# A nanobody against bacterial dephospho-CoA kinase

Target sequence: MSCDMASIPLHSNILSKKCKFCKRSSNWPAGVIGLTGGIASGKSTVGRMLSEQDFPVIDTDRLAKEVVEPGKPALEELVRAFGREILTGNKTLDRRRMLEVILTDADARQLAEKIIHPRVFKRMDQILQHLAASGDNIVIVEVPLLFEAGWQDMFDYVVTVLTHESLCVKRLIKCKEISRDTAYKWIAIQIPQEVKAGRSDYVIHNNAGLDELRIKVNDLAKVLRHL

Starting nanobody, numbered sequentially: QVQLVETGGGLVQPGGSLRLSCTASGFTLSVADSHWVRQAPGKGLEWLSSILAANNAISYADSVKGRFTISRDNAKNTLYLQMNSLQPDDTAVYFCARLLILLPSDKMYYWGQGTQVTVSS

A model of the two together, with the target as the first chain:
Amino acid sequence: MSCDMASIPLHSNILSKKCKFCKRSSNWPAGVIGLTGGIASGKSTVGRMLSEQDFPVIDTDRLAKEVVEPGKPALEELVRAFGREILTGNKTLDRRRMLEVILTDADARQLAEKIIHPRVFKRMDQILQHLAASGDNIVIVEVPLLFEAGWQDMFDYVVTVLTHESLCVKRLIKCKEISRDTAYKWIAIQIPQEVKAGRSDYVIHNNAGLDELRIKVNDLAKVLRHL
Amino acid sequence: QVQLVETGGGLVQPGGSLRLSCTASGFTLSVADSHWVRQAPGKGLEWLSSILAANNAISYADSVKGRFTISRDNAKNTLYLQMNSLQPDDTAVYFCARLLILLPSDKMYYWGQGTQVTVSS
């Protein structure tokens, strides 16, 4: 089928989005590598394969969950600001409930960001400084939606995992038990692949099996070791 | 509870103009990234334009750059798409979509029902 989707490159104002907390520290490893990819692209599989080749990998989704764990200052501040209704029965942050709170209130969103984002950055900064001190020169940081969130300026090198839309849809339908129409909608509001490719230092096309992906990750690893 | 309603579609001749509106209820427009997406007959979804919540950055697909303008009126909780120089291959159902992001991994997606735009001589 000839794809008549307007996949034409989008050199657009998306490039102007910047993260106020995302500044490189001089105490970080010489190469801090941002690893990103769209929904269902296989970004985490690439991260795992790089970890198997002895690259340290920081998962920012895990850091985001860590800083709001029970007993952490960020969760206490969120409860103080928004009430106990943002907690689950197990006294963990109900992330869906938190999103619903900020859905209708821009001031609430800004306050939640002021509580959470600096602590995620501080935790990542601490890990990066520790890795530099232990002699690690190249470190991988996984960031879902890196370009959409405006985190690109923090990294010395950006790697993007791209996957044919049809494969992403198949994975979403199978893993999430959602309709085909819903899967296409989830993918369609991501930054187009051509824009991501133009803003990336390296692109991995994940359109085949794991053996082929591993070969491509091996090639990437060689590039990263010579940075 | 959350609703996005598109209006302003219709039949227009080639070279004509339309302004689409997307009114949000149960949802404050400025807290989320806003997108326009279309689906032409027998085709997949095509992203057209975005305006980002954090810094109001605006972007366009090359296929519509220079012809379409996205804008937002926060007081009316309404997103707009001004479409000029319309051609038959702009015929599609046009959707507004919202992506609420708190952290890169914390997100919610919202979609409108769509409005039909037909460009025909």

All structures and changes in binding here are computed, not measured.

## CDR3 and its surroundings

How would you characterise the predicted effect of F27Y+S105R+D106A on binding?

Result: Unfavourable; predicted binding suffers. The candidate cannot be placed reliably, so its contacts are unknown. Originally, binder Ser105 hydrogen-bonds to target Asp61, and binder Asp106 forms a salt bridge with target Arg95. Disrupting these pairs may be costly, but F27Y could contribute. The starting nanobody remains the working design.

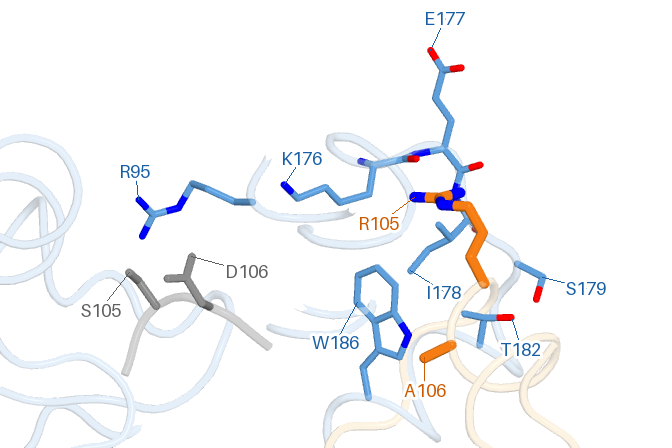
S105R+D106A overlaid on the earlier pose near target Arg95 and Trp186, with old side chains gray, new ones orange and target residues blue. Throughout, dashed lines are the polar contacts of just the one model drawn; the text follows the consensus of the predictions, so the two can differ.

Is the A53F+D106Y candidate predicted to bind more tightly than the working design?

Result: No, about as tightly. Binder Tyr106 trades the salt bridge for packing against target Arg95, while binder Phe53 settles against target Arg109. Added packing may offset the lost charge pairing. Neither substitution is kept.

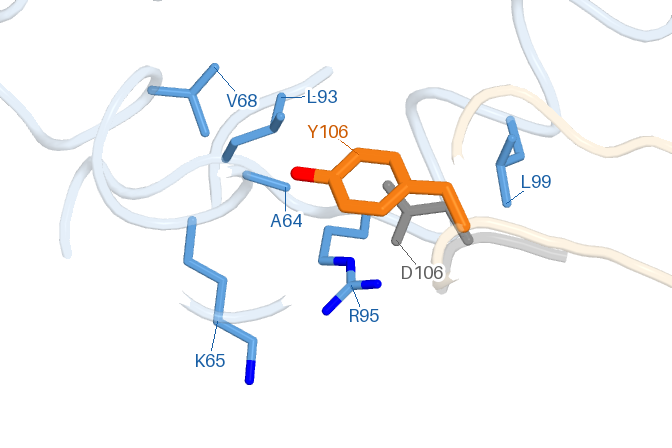
D106Y near target Arg95 and Leu99.

Suppose K107W is present. Would the modelled nanobody become a poorer binder?

Result: No, a better one, and K107W is kept. Like lysine, tryptophan at this CDR3 position lies against target Leu145, but its broad, uncharged ring probably suits that hydrophobic neighbour better. Elsewhere the loop gains contacts with target Arg109, Glu113 and Val120.

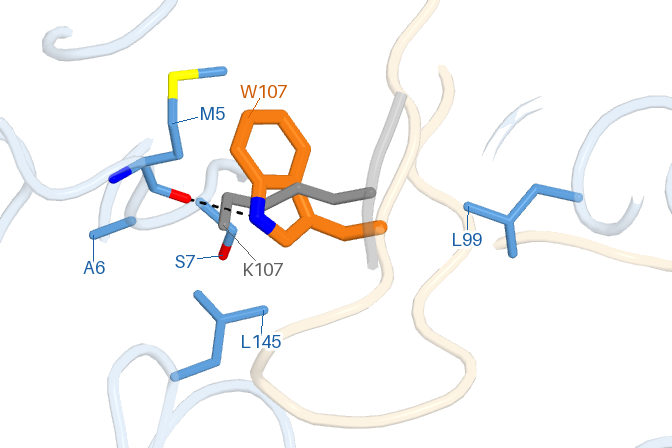
K107W near target Leu99 and Leu145.

A colleague expects S59N+L99N+I101M to bind more poorly than the working design. Do you agree?

Result: Predicted binding is comparable. Binder Asn99 gains contact with target Ile189, while binder Met101 still meets target Leu145 but loses contacts with target Glu148 and Arg109. Gains and losses may cancel, and the working design stands.

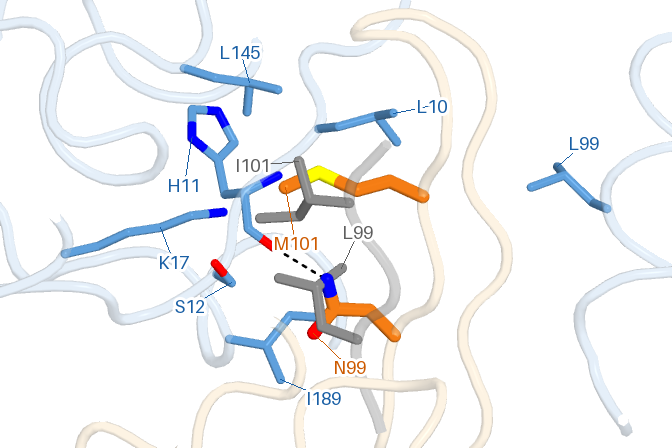
I101M+L99N near target Leu10, Leu145 and Ile189.

## CDR1 and CDR2

What effect on binding would you predict for H35M+N56D?

Result: A favourable one; computed binding improves, and both substitutions carry forward. Binder Met35 rests against target Ile189, whereas histidine has no stable contact in the preceding design. This hydrophobic pairing is a plausible cause, although binder Asp56, without a consistent partner, is not tested separately.

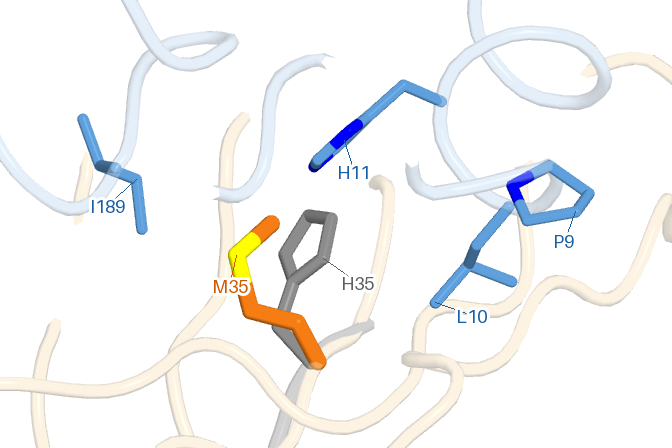
H35M near target Ile189.

Does T28H give tighter modelled binding than the working design?

Result: No, much the same, so threonine stays. Binder His28 loses threonine's contacts with target Thr104 but preserves the backbone-to-backbone hydrogen bond with target Leu103. That bond, which needs no particular side chain, may matter more.

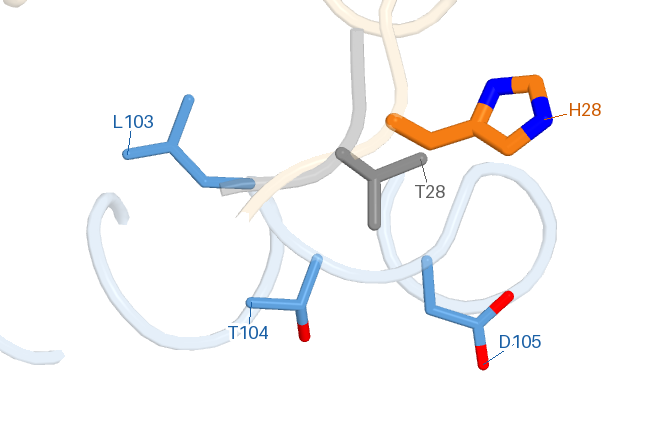
T28H beside target Leu103 and Thr104.

With S50R+I58M+S59D in place, should we expect a poorer binder?

Result: No, a better one is predicted, and it becomes the working design. In CDR2, Arg50 hydrogen-bonds to the backbone of target Glu148. Binder Asp59 bonds to target Ser16 and contacts target Ile14 and Leu15, while binder position 58 stays peripheral. The new polar contacts may help, but none is isolated.

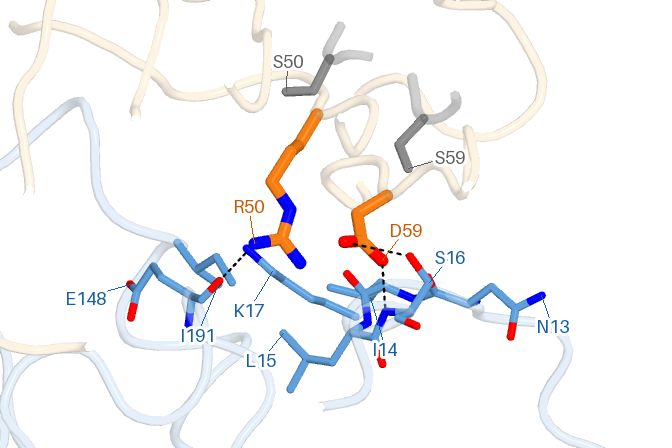
S59D+S50R near target Ser16 and Glu148.

Is a colleague justified in expecting weaker binding from D33N+R50S+M58I?

Result: No, predicted binding is stronger, and all three are kept. Binder position 33 exchanges a salt bridge with target Lys17 for a hydrogen bond to the backbone of target Glu148, replacing the one from binder Arg50. Asparagine can donate this bond, unlike charged aspartate. Binder Asp59 now pairs with target Arg199, and binder Leu52 meets target Ile191. Positions 50 and 58 revert, so substitutions in a successful group need not be indispensable.

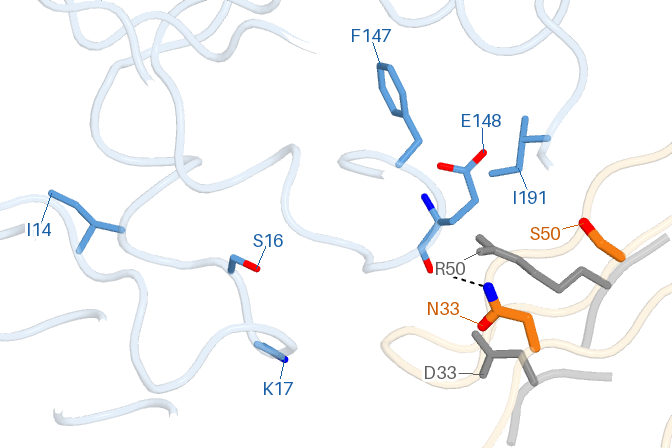
R50S+D33N near target Lys17 and Glu148.

## Across the three loops

How would you describe the modelled effect of G26T+N55I+L99F?

Result: Strongly unfavourable; predicted binding falls sharply, and the candidate is dropped. Binder Phe99 retains target Glu148 and Ile189 and adds Leu145, while binder Ile101 loses target Ala149. Binder Ile55 also gains packing. The larger ring might crowd CDR3, but the contacts do not explain so large a loss.

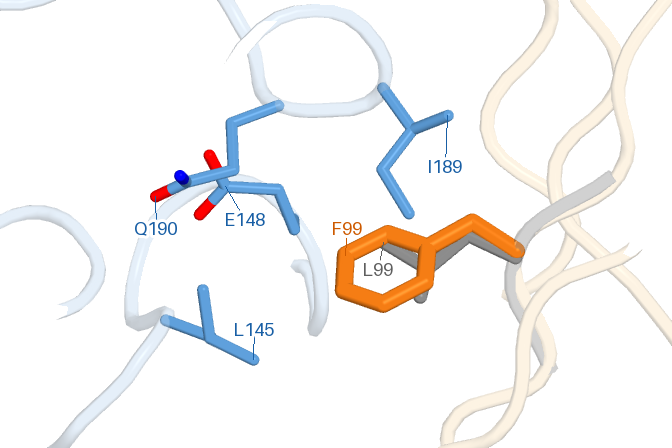
L99F among target Leu145, Glu148 and Ile189.

Should S30R+L52Q+L103T be expected to bind more tightly than the working design?

Result: No, less tightly in the prediction, so it is set aside. Binder Leu103 contacts target Ala64, Ile116 and His117; the smaller, polar threonine reaches only Ala64. Binder Gln52 gives up target Ile191 for hydrogen bonds to the target backbone. Lost hydrophobic packing at either position may outweigh the gains.

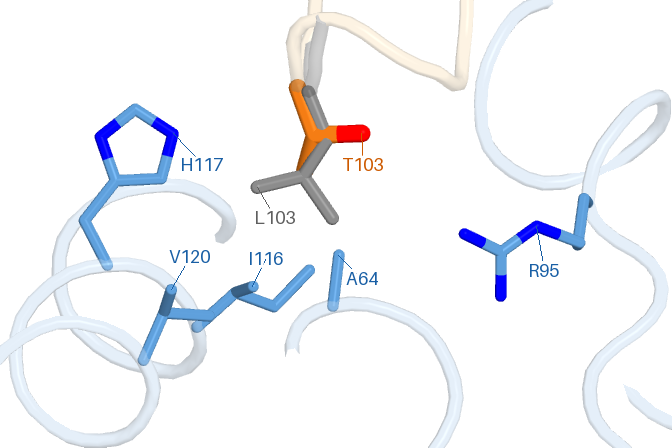
L103T near target Ala64, Ile116 and His117.

Imagine adding T28D+M35H+Y109F. Is a poorer binder predicted?

Result: Yes, a poorer one, and nothing is kept. Binder Asp28 loses threonine's hydrogen bonds to the backbone of target Thr104 and Asp105, and brings negative charge near the latter. Binder His35 still contacts target Ile189, adding a hydrogen bond, and binder Phe109 retains its packing. Since histidine is tolerated at 28, charge may matter more than lost bonds, though any of the substitutions could be responsible.

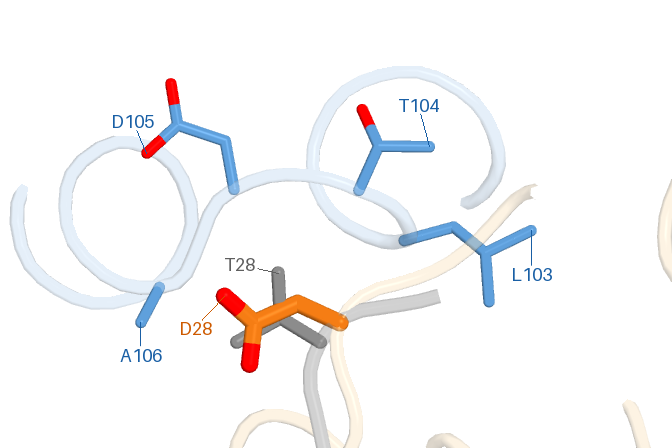
T28D beside target Thr104 and Asp105.

A colleague predicts that N55F+L99P+L102R weakens binding. What is your opinion?

Result: Your colleague is right; computed binding is far poorer, and the working design stands. No reliable arrangement of the complex emerges. Proline may distort CDR3, and arginine puts charge where binder Leu102 meets hydrophobic target Ile102, but the separate effects are unknown.

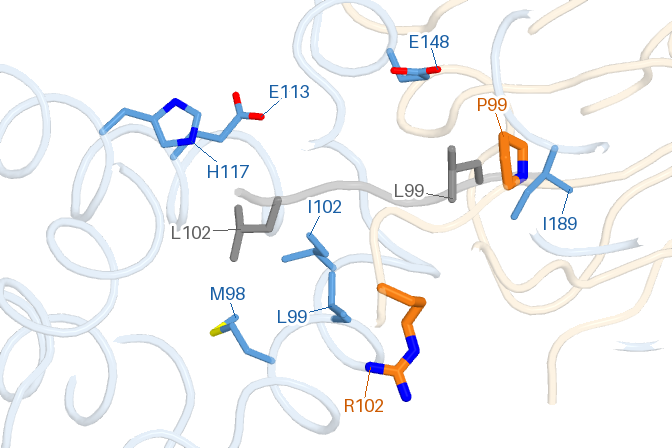
L102R+L99P overlaid on the earlier pose near target Ile102, His117 and Ile189.

## Along CDR3

What does I101V+Y109F do to predicted binding?

Result: It suffers, and neither substitution is kept. Binder Val101 holds its backbone hydrogen bond to target Arg109 but no longer reaches target Leu145, Glu148 or Ala149. Binder Phe109 loses target Lys185. Both side chains are only slightly trimmed, suggesting a close fit at one or both sites.

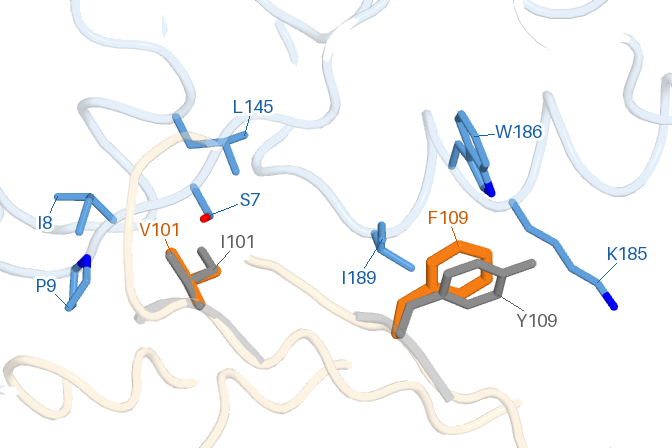
I101V+Y109F near target Leu145, Lys185 and Trp186.

Does A54R+P104A+M108L tighten modelled binding?

Result: No, it loosens it, and the working design is unchanged. Binder Ala104 loses proline's contacts with target Val143 and Trp151, binder Leu108 loses target Glu100, and binder Arg54 only grazes the target. Proline may supply both packing and loop rigidity, though its role is not isolated.

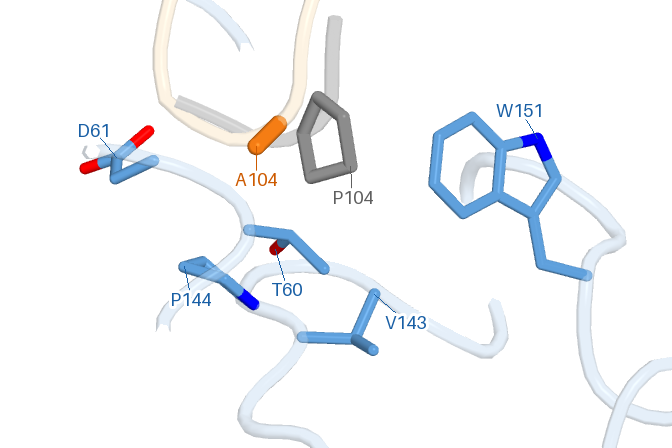
P104A near target Val143, Pro144 and Trp151.

## The whole interface

The best design carries D33N+H35M+N56D+S59D+K107W. Its interface is confidently modelled, and its predicted binding is far better than the starting nanobody's.

Final sequence: QVQLVETGGGLVQPGGSLRLSCTASGFTLSVANSMWVRQAPGKGLEWLSSILAANDAIDYADSVKGRFTISRDNAKNTLYLQMNSLQPDDTAVYFCARLLILLPSDWMYYWGQGTQVTVSS

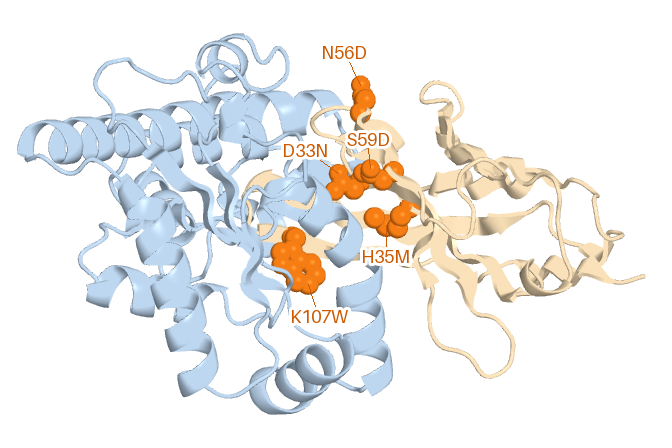
The final complex, with target pale blue, binder pale orange and substituted side chains as orange spheres.

The predictions favour a largely hydrophobic CDR3. Binder Trp107, against target Ile39, Leu145 and Trp186, is the only improvement shown on its own. Grouped substitutions support keeping binder Leu99, Ile101, Leu102, Leu103, Pro104, Met108 and Tyr109, with Met35 against target Ile189.

Around this core, the favoured design places polar partners: binder Thr28 and Asn33 bond to the target backbone, while binder Asp59, Ser105 and Asp106 pair with target Arg199, Asp61 and Arg95, respectively. The predictions disfavour combinations that shrink CDR3's packing residues or give the binder arginine at 102 or 105, proline or phenylalanine at 99, or aspartate at 28.